# Shaping an antibody against a helical face of dihydroneopterin aldolase

This site on dihydroneopterin aldolase from Streptococcus pyogenes serotype M3 mixes hydrophobic side chains and exposed glycines with acids and amides. A binder has to cover the nonpolar patches while leaving their polar neighbours with hydrogen-bond partners or access to water.

Target sequence: MDKIVLEGCRFYGYHGAFKEEQTLGQIFLVDLELSVDLQAASLSDQLTDTVHYGIVFDSVRQLVEGGKFILIERLAGAICEQLFNEFPPIEAIKVAIKKENPPIAGHYKAVGIELERQR

Starting antibody Fv: VH: EVQLVQSGAEVKKPGESLKISCKGSGYTNTYFYIGWVRQMPGKGLEWMGLISLFNGDTEYSPSFQGQVTISADKSITTAYLQWSSLKASDTAMYYCARLLNKYTARQMSWGQGTLVTVSS VL: DIVMTQTPLSSPVTLGQPASISCRSSQSLLSKFYYYGLSWLQQRPGQPPRLLIYEASSRASGVPDRFSGSGAGTDFTLKISRVEAEDVGVYYCMQNLNGLPTFGGGTKVEIK

Modelled complex:
């Protein structure tokens, strides 16, 4: 299945189980792979034949910046729910959400989750 | 089928308070906005304000700022429009409308309307 | 505030003939996503508004193909290729570029 990719999206949000996360916030990294049949758009050169990744980006931004979920798994689920509802041509979504600076002692680039959903 | 169902018609006197409602049914989540729109008798449409059912953020038109209160209870997928003291000039049809986001009207839908009549 | 100006105020049309409604905005409605934040609504007598066209030219679900939207920048047009009796009502343009929407003043379409 063809895919639309949004990689390295950065948003400031307040998700997390720790009080520090809920009050101070942090950057969340979001990657998306959207399974969409792109054959029509690849032949027509028409924006109306595809899923507009700029609108997808803004929909994700609204959830990440506007929400306050305890679990980033729940946030990832909310993103999938919204994108399936808003964009009927999407058949499947793979979403990764990572925190670069959670209040967890240690040396790492990021910690996070990746989940997949089918329509 | 998804739909917006508004509370019934109201007949009120000047100075009375009023709270009308707009309930979403058939929706699987609350990741959307509800807007309130006024239509005075024989006149066009005016956006009054918008509320996110996701996080409660509210935006008012300058003409309606301080004149009404928009609120929501996302646990029952319901938005409210409220006056603390009605005026005769508040006589109008009030619609609610659903927007998925602020950038496009894709999948926009409307409630049936609530007629508010304010007279002495 | 983005001001939306519609013309004409009234459009009496013979059944089966075309109708054309103009909408002008006080500033460009081109979004950062390269679509236009312009929609057309229909309000039949005694009914709530109904979405016809979004993103300037995309028809909403269930809207007949005799309705078409076009335009760019600040100037937009709704066309009804063949007016039917059920098309009587008031038509509004609406902007929702970013922030609270605003409406045009409306255009009444009626059969003469």
């Amino acid at each position: 299945m063809d895919k639309i990719v949004l990689e390295g999206c950065r948003f400031y949000g307040y998700h997390g189980a720790f009080k520090e996360e809920q009050t101070l916030g942090q950057i969340f990294l979001v990657d998306l792979e959207l399974s969409v049949d792109l054959q029509a758009a690849s032949l027509s050169d028409q924006l109306t034949d595809t899923v507009h990744y700029g609108i997808v980006f803004d929909s994700v931004r609204q959830l990440v910046e506007g929400g306050k979920f305890i679990l980033i798994e729940r946030l990832a689920g909310a993103i999938c729910e919204q994108l399936f509802n808003e964009f009927p041509p999407i058949e499947a979504i793979k979403v990764a959400i990572k925190k670069e600076n959670p209040p967890i002692a240690g040396h790492y680039k990021a910690v996070g989750i990746e989940l997949e959903r089918q329509r | 089928e998804v739909q917006l169902v508004q509370s019934g018609a109201e007949v009120k006197k000047p100075g009375e308070s009023l709270k009308i409602s707009c309930k979403g049914s058939g929706y699987t989540n609350t990741y959307f906005y509800i807007g309130w729109v006024r239509q005075m008798p024989g006149k066009g449409l005016e956006w009054m304000g918008l509320i996110s059912l996701f996080n409660g953020d509210t935006e008012y038109s300058p003409s309606f700022q301080g004149q009404v209160t928009i609120s929501a209870d996302k646990s029952i997928t319901t938005a409210y429009l409220q006056w603390s003291s009605l005026k005769a000039s508040d006589t109008a049809m009030y619609y609610c409308a659903r927007l998925l986001n602020k950038y496009t009207a894709r999948q926009m839908s409307w409630g049936q309307g609530t007629l508010v009549t304010v007279s002495s | 505030d983005i001001v939306m100006t519609q013309t004409p105020l009234s459009s009496p049309v013979t059944l089966g003939q075309p109708a054309s409604i103009s909408c002008r905005s006080s500033q460009s409605l081109l979004s950062k996503f390269y679509y236009y934040g312009l929609s057309w609504l229909q309000q039949r007598p005694g009914q709530p508004p109904r979405l016809l066209i979004y993103e300037a030219s995309s028809r909403a679900s269930g809207v007949p193909d005799r309705f078409s939207g076009s335009g760019a920048g600040t100037d937009f047009t709704l066309k009804i290729s063949r007016v039917e009796a059920e098309d009587v009502g008031v038509y509004y343009c609406m902007q929702n570029l970013n922030g609270l929407p605003t409406f045009g003043g409306g255009t009444k379409v009626e059969i003469k």

All structures and effects on binding described here are computed predictions, not laboratory measurements. Antibody residues are marked heavy or light and numbered sequentially along each chain; unmarked residues belong to the target. Each variant is compared with the reference, the best design up to that point.

## 1. Heavy Q107E

Heavy Gln107 in CDR-H3 hydrogen-bonds to the backbone of Asn85. With glutamate here, the variant ranks far worse and is dropped. It has no reliable bound structure, but glutamate cannot donate a hydrogen bond, and nearby Glu86 may repel its charge.

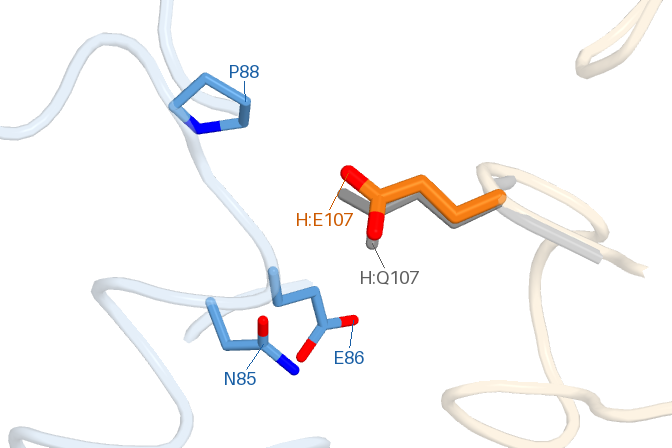
Heavy Q107E beside Asn85, Glu86 and Pro88, with the old side chain gray, the new one orange and target residues blue. Throughout, dashed lines are the polar contacts of just the one model drawn; a bond that most other predictions lack is treated as absent in the text.

## 2. Heavy F54L

Heavy Phe54 in CDR-H2 lies against Leu63, Gly66, Gly67 and Phe69. The modelled interface improves with leucine, and this variant becomes the reference. Leucine gives up Phe69 but keeps the other contacts, suggesting that a compact, branched side chain fits better against these glycines.

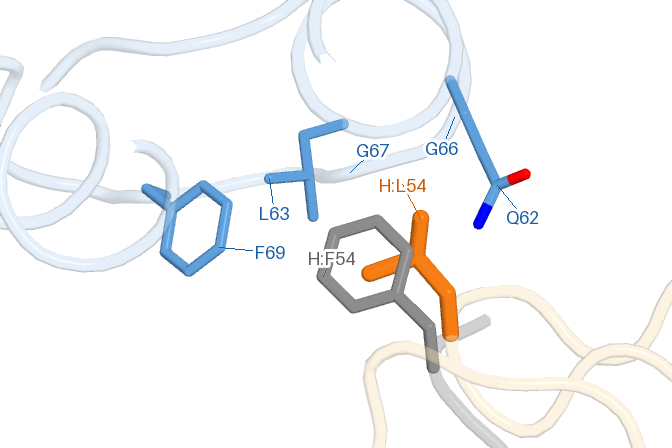
Heavy F54L with Leu63, Gly66, Gly67 and Phe69.

## 3. Light Y35F

Light Tyr35 in CDR-L1 rests on Ile55. Removing its hydroxyl is expected to hurt slightly, so tyrosine stays. Phenylalanine still meets Ile55, but heavy Asn55 loses its hydrogen bond to Gly66, which may explain the small cost.

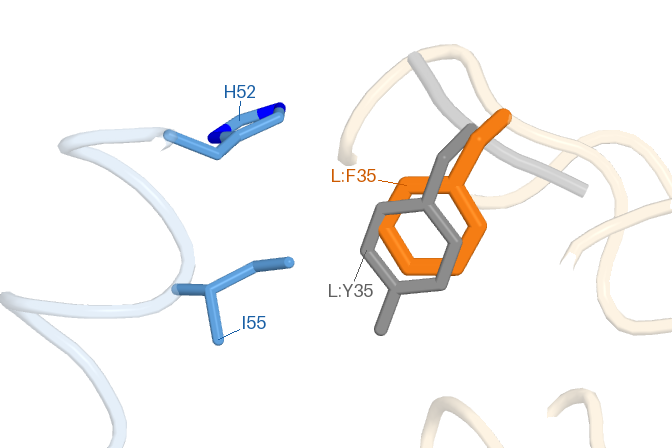
Light Y35F near His52 and Ile55.

## 4. Heavy R106W

Heavy Arg106 in CDR-H3 contacts Glu86 and Phe87 and hydrogen-bonds to the Glu86 backbone. Tryptophan probably ranks worse and is not kept. Its ring touches both residues and reaches Ile55, but the backbone bond disappears, as do those from heavy Asn101 to Glu86 and heavy Gln107 to Asn85. New contacts, including hydrogen bonds from CDR-H1, may not repay that loss.

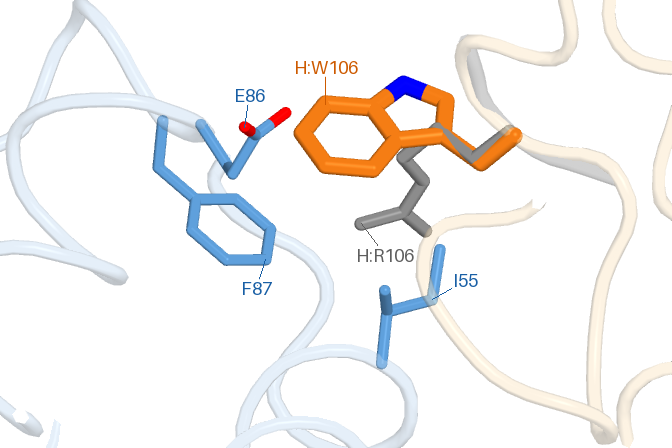
Heavy R106W with Ile55, Glu86 and Phe87, the old binder overlaid on the new pose.

## 5. Light Y35L

Leucine replaces the light Tyr35 ring that touches Ile55. The ranking is about the same, and the reference stands. Leucine contacts both His52 and Ile55, a gain perhaps offset by heavy Asn101 losing its bond to Glu86.

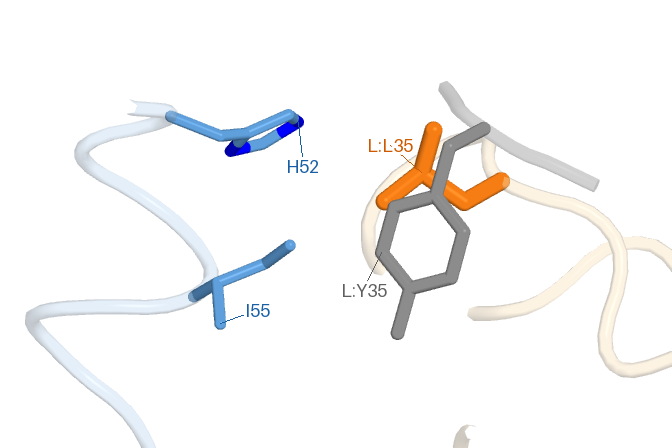
Light Y35L beside His52 and Ile55.

## 6. Light Y35M

Light Tyr35, still against Ile55, becomes flexible methionine. The modelled interface is about as good as before, and tyrosine remains. Methionine also meets His52 and Ile55, while CDR-H3 loses some packing against Glu86 and Phe87. Ile55 seems to accept several hydrophobic shapes.

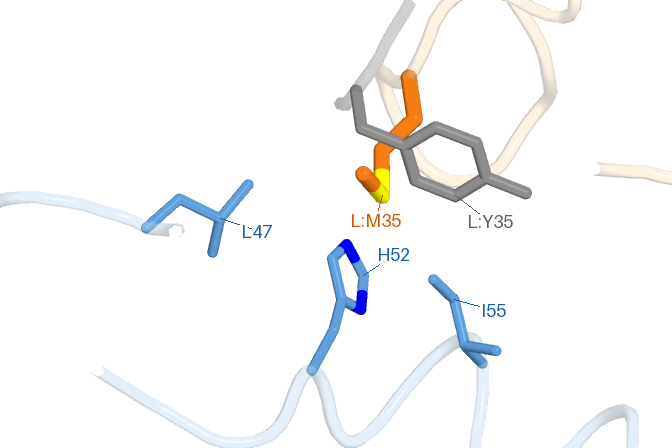
Light Y35M with Leu47, His52 and Ile55.

## 7. Light Y34G

Light Tyr34 in CDR-L1 only grazes Leu47 and His52. The glycine variant ranks better and becomes the reference. Glycine itself hardly meets His52, but heavy Thr104 now contacts Ile55, and new hydrogen bonds join the heavy Leu100 backbone to Gln62 and heavy Gln107 to Asn85. Removing a little-used ring, or freeing the backbone, may let CDR-H3 settle closer.

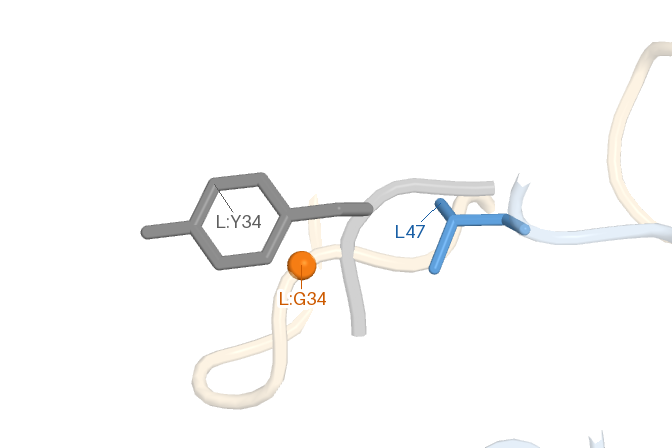
Light Y34G near Leu47.

## 8. Heavy N55S

Heavy Asn55 in CDR-H2 sits against Gly66 and hydrogen-bonds to its backbone. With serine the modelled interface deteriorates, so asparagine stays. Serine keeps the contact without the bond, probably because it is too short.

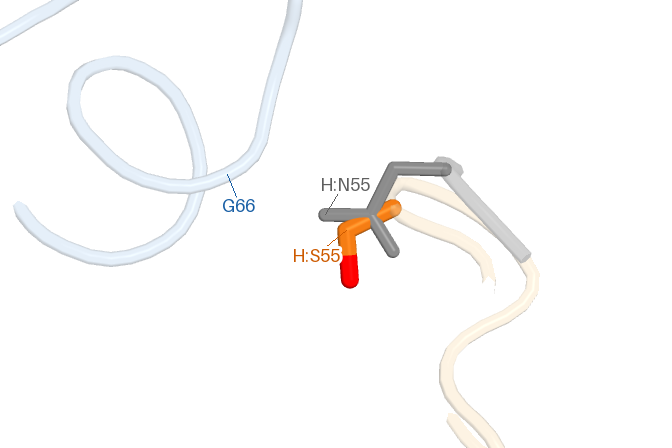
Heavy N55S beside Gly66.

## 9. Heavy L54M

Heavy Leu54 covers Leu63, Gly66 and Gly67. Methionine is expected to hurt and is set aside. It adds a contact with Gln62, yet heavy Asn55 no longer packs against Gly66, and heavy Thr104 leaves Ile55. The longer chain may shift how the neighbouring loops sit.

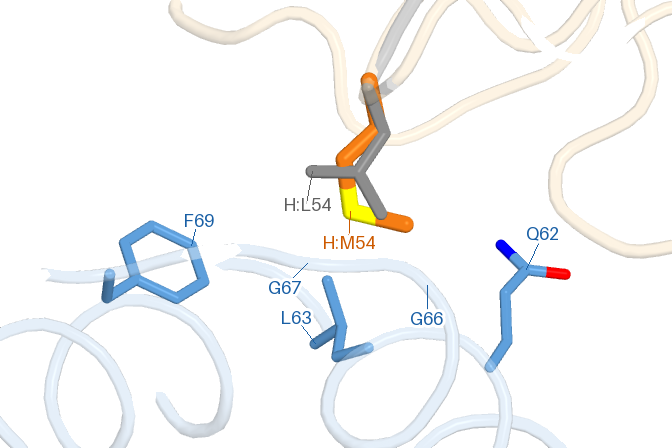
Heavy L54M with Gln62, Leu63, Gly66 and Gly67.

## 10. Heavy Y31V

Heavy Tyr31 in CDR-H1 nestles among Leu63, Phe69 and Ala78, its backbone hydrogen-bonded to Gln82. Valine ranks far worse and is discarded. No dependable binding geometry emerges, but valine is presumably too small to span the patch that the ring covers.

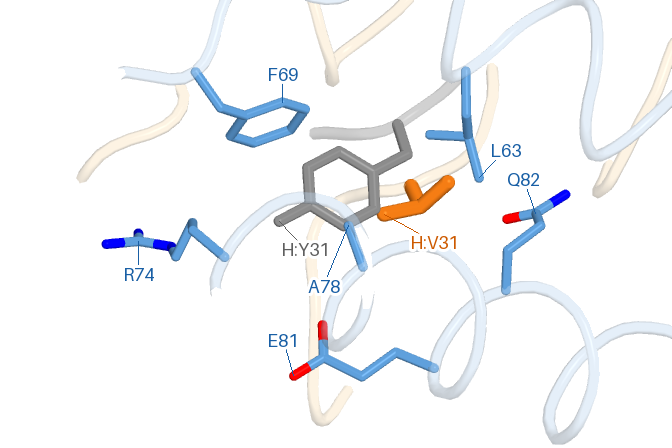
Heavy Y31V among Leu63, Phe69, Ala78 and Gln82.

## 11. Heavy L54F

This change restores the starting phenylalanine where heavy Leu54 meets Leu63, Gly66 and Gly67. The variant ranks worse, and leucine is retained. The ring regains Phe69, but heavy Thr104 loses Ile55 and heavy Arg106 loses its bond to the Glu86 backbone. As with methionine, extra reach here seems to cost contacts elsewhere.

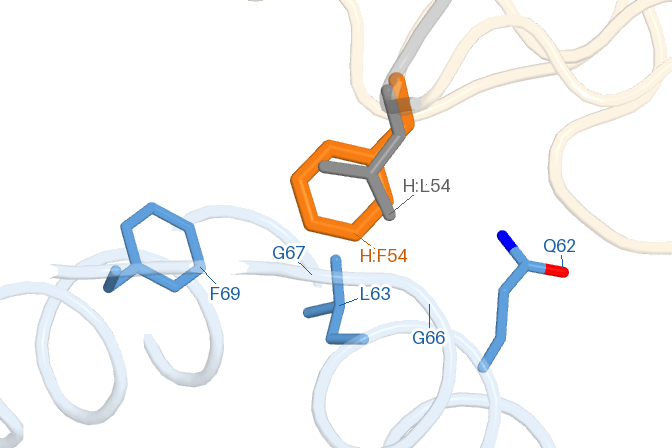
Heavy L54F against Leu63, Gly66, Gly67 and Phe69.

## 12. Heavy N101G

Heavy Asn101 in CDR-H3 hydrogen-bonds to Glu86. Glycine leaves the ranking essentially unchanged and is not adopted. It loses that bond and only brushes Gln62, though a new bond from the heavy Leu100 backbone to Gln82 may compensate.

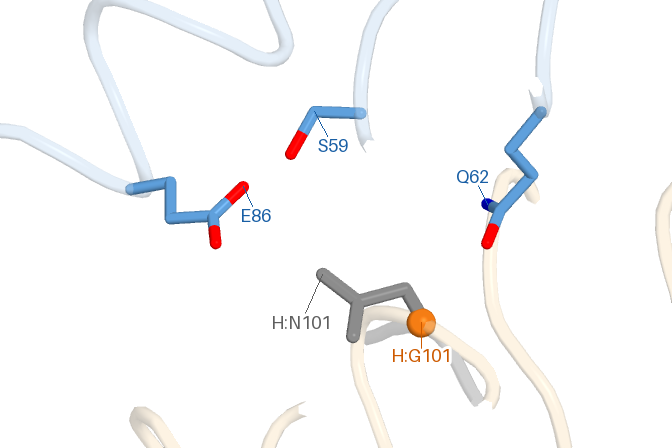
Heavy N101G with Ser59, Gln62 and Glu86.

## 13. Light F33M

Light Phe33 in CDR-L1 lies across Gly54, Phe57 and Asp58, and its backbone hydrogen-bonds to His52. Methionine is expected to help and enters the reference. It keeps only the Gly54 and Phe57 contacts, while light Tyr35 gains packing against Gly54 and Asp58. The slimmer chain plausibly makes room for that neighbour.

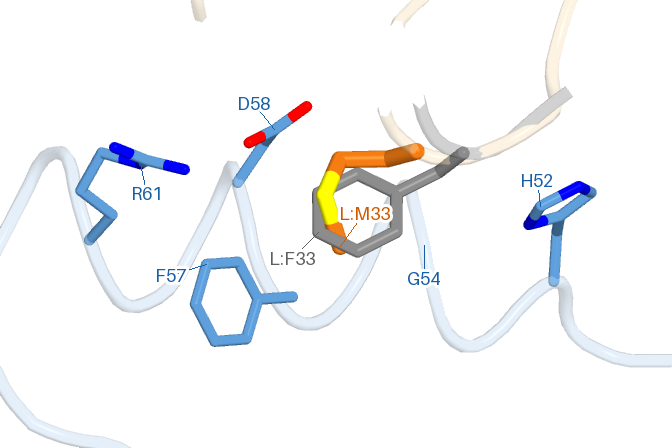
Light F33M with His52, Gly54, Phe57 and Asp58.

## 14. Light M33V

Light Met33 spans Gly54 and Phe57. The modelled interface deteriorates with valine, so methionine stays. Valine touches only Gly54, apparently lacking the length to reach Phe57, and CDR-H3 loses hydrogen bonds to Asn85 and Glu86.

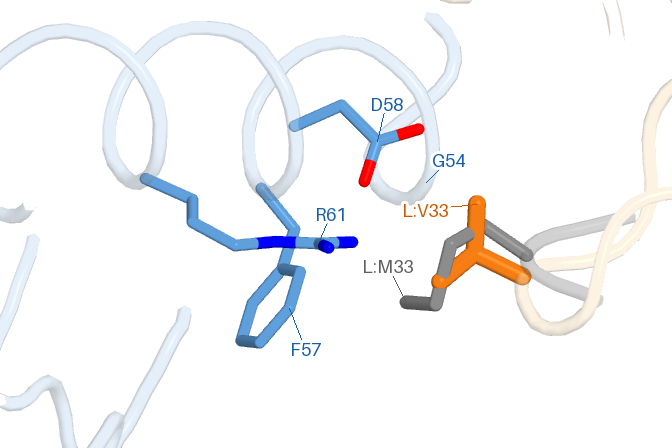
Light M33V near Gly54, Phe57, Asp58 and Arg61.

## What the predictions favor

The best design carries heavy F54L + light Y34G + light F33M. It ranks far better than the start, and its interface is predicted with moderate confidence.

Final sequence: VH: EVQLVQSGAEVKKPGESLKISCKGSGYTNTYFYIGWVRQMPGKGLEWMGLISLLNGDTEYSPSFQGQVTISADKSITTAYLQWSSLKASDTAMYYCARLLNKYTARQMSWGQGTLVTVSS VL: DIVMTQTPLSSPVTLGQPASISCRSSQSLLSKMGYYGLSWLQQRPGQPPRLLIYEASSRASGVPDRFSGSGAGTDFTLKISRVEAEDVGVYYCMQNLNGLPTFGGGTKVEIK

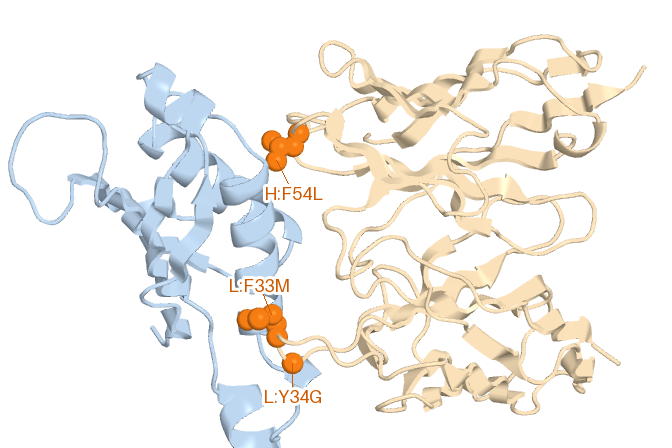
The final complex, with the target pale blue, the binder pale orange and side chains that differ from the start as orange spheres.

Around Leu63, the predictions favor a large ring at heavy 31 and compact leucine at heavy 54, with asparagine at heavy 55 reaching the Gly66 backbone. Near Asn85 and Glu86 they favor hydrogen-bond donors: glutamine at heavy 107 and probably arginine at heavy 106. The side chain at heavy 101 appears dispensable.

In CDR-L1, the preferred pairing is long, slender methionine at light 33 and glycine at light 34. Light 35 accepts tyrosine, leucine or methionine, although those comparisons precede the changes to its neighbours.

The changes expected to hurt most are an acid at heavy 107 and a small side chain such as valine at heavy 31. The predictions also disfavor shortening heavy 55 or light 33, and lengthening heavy 54, even when that adds a local contact.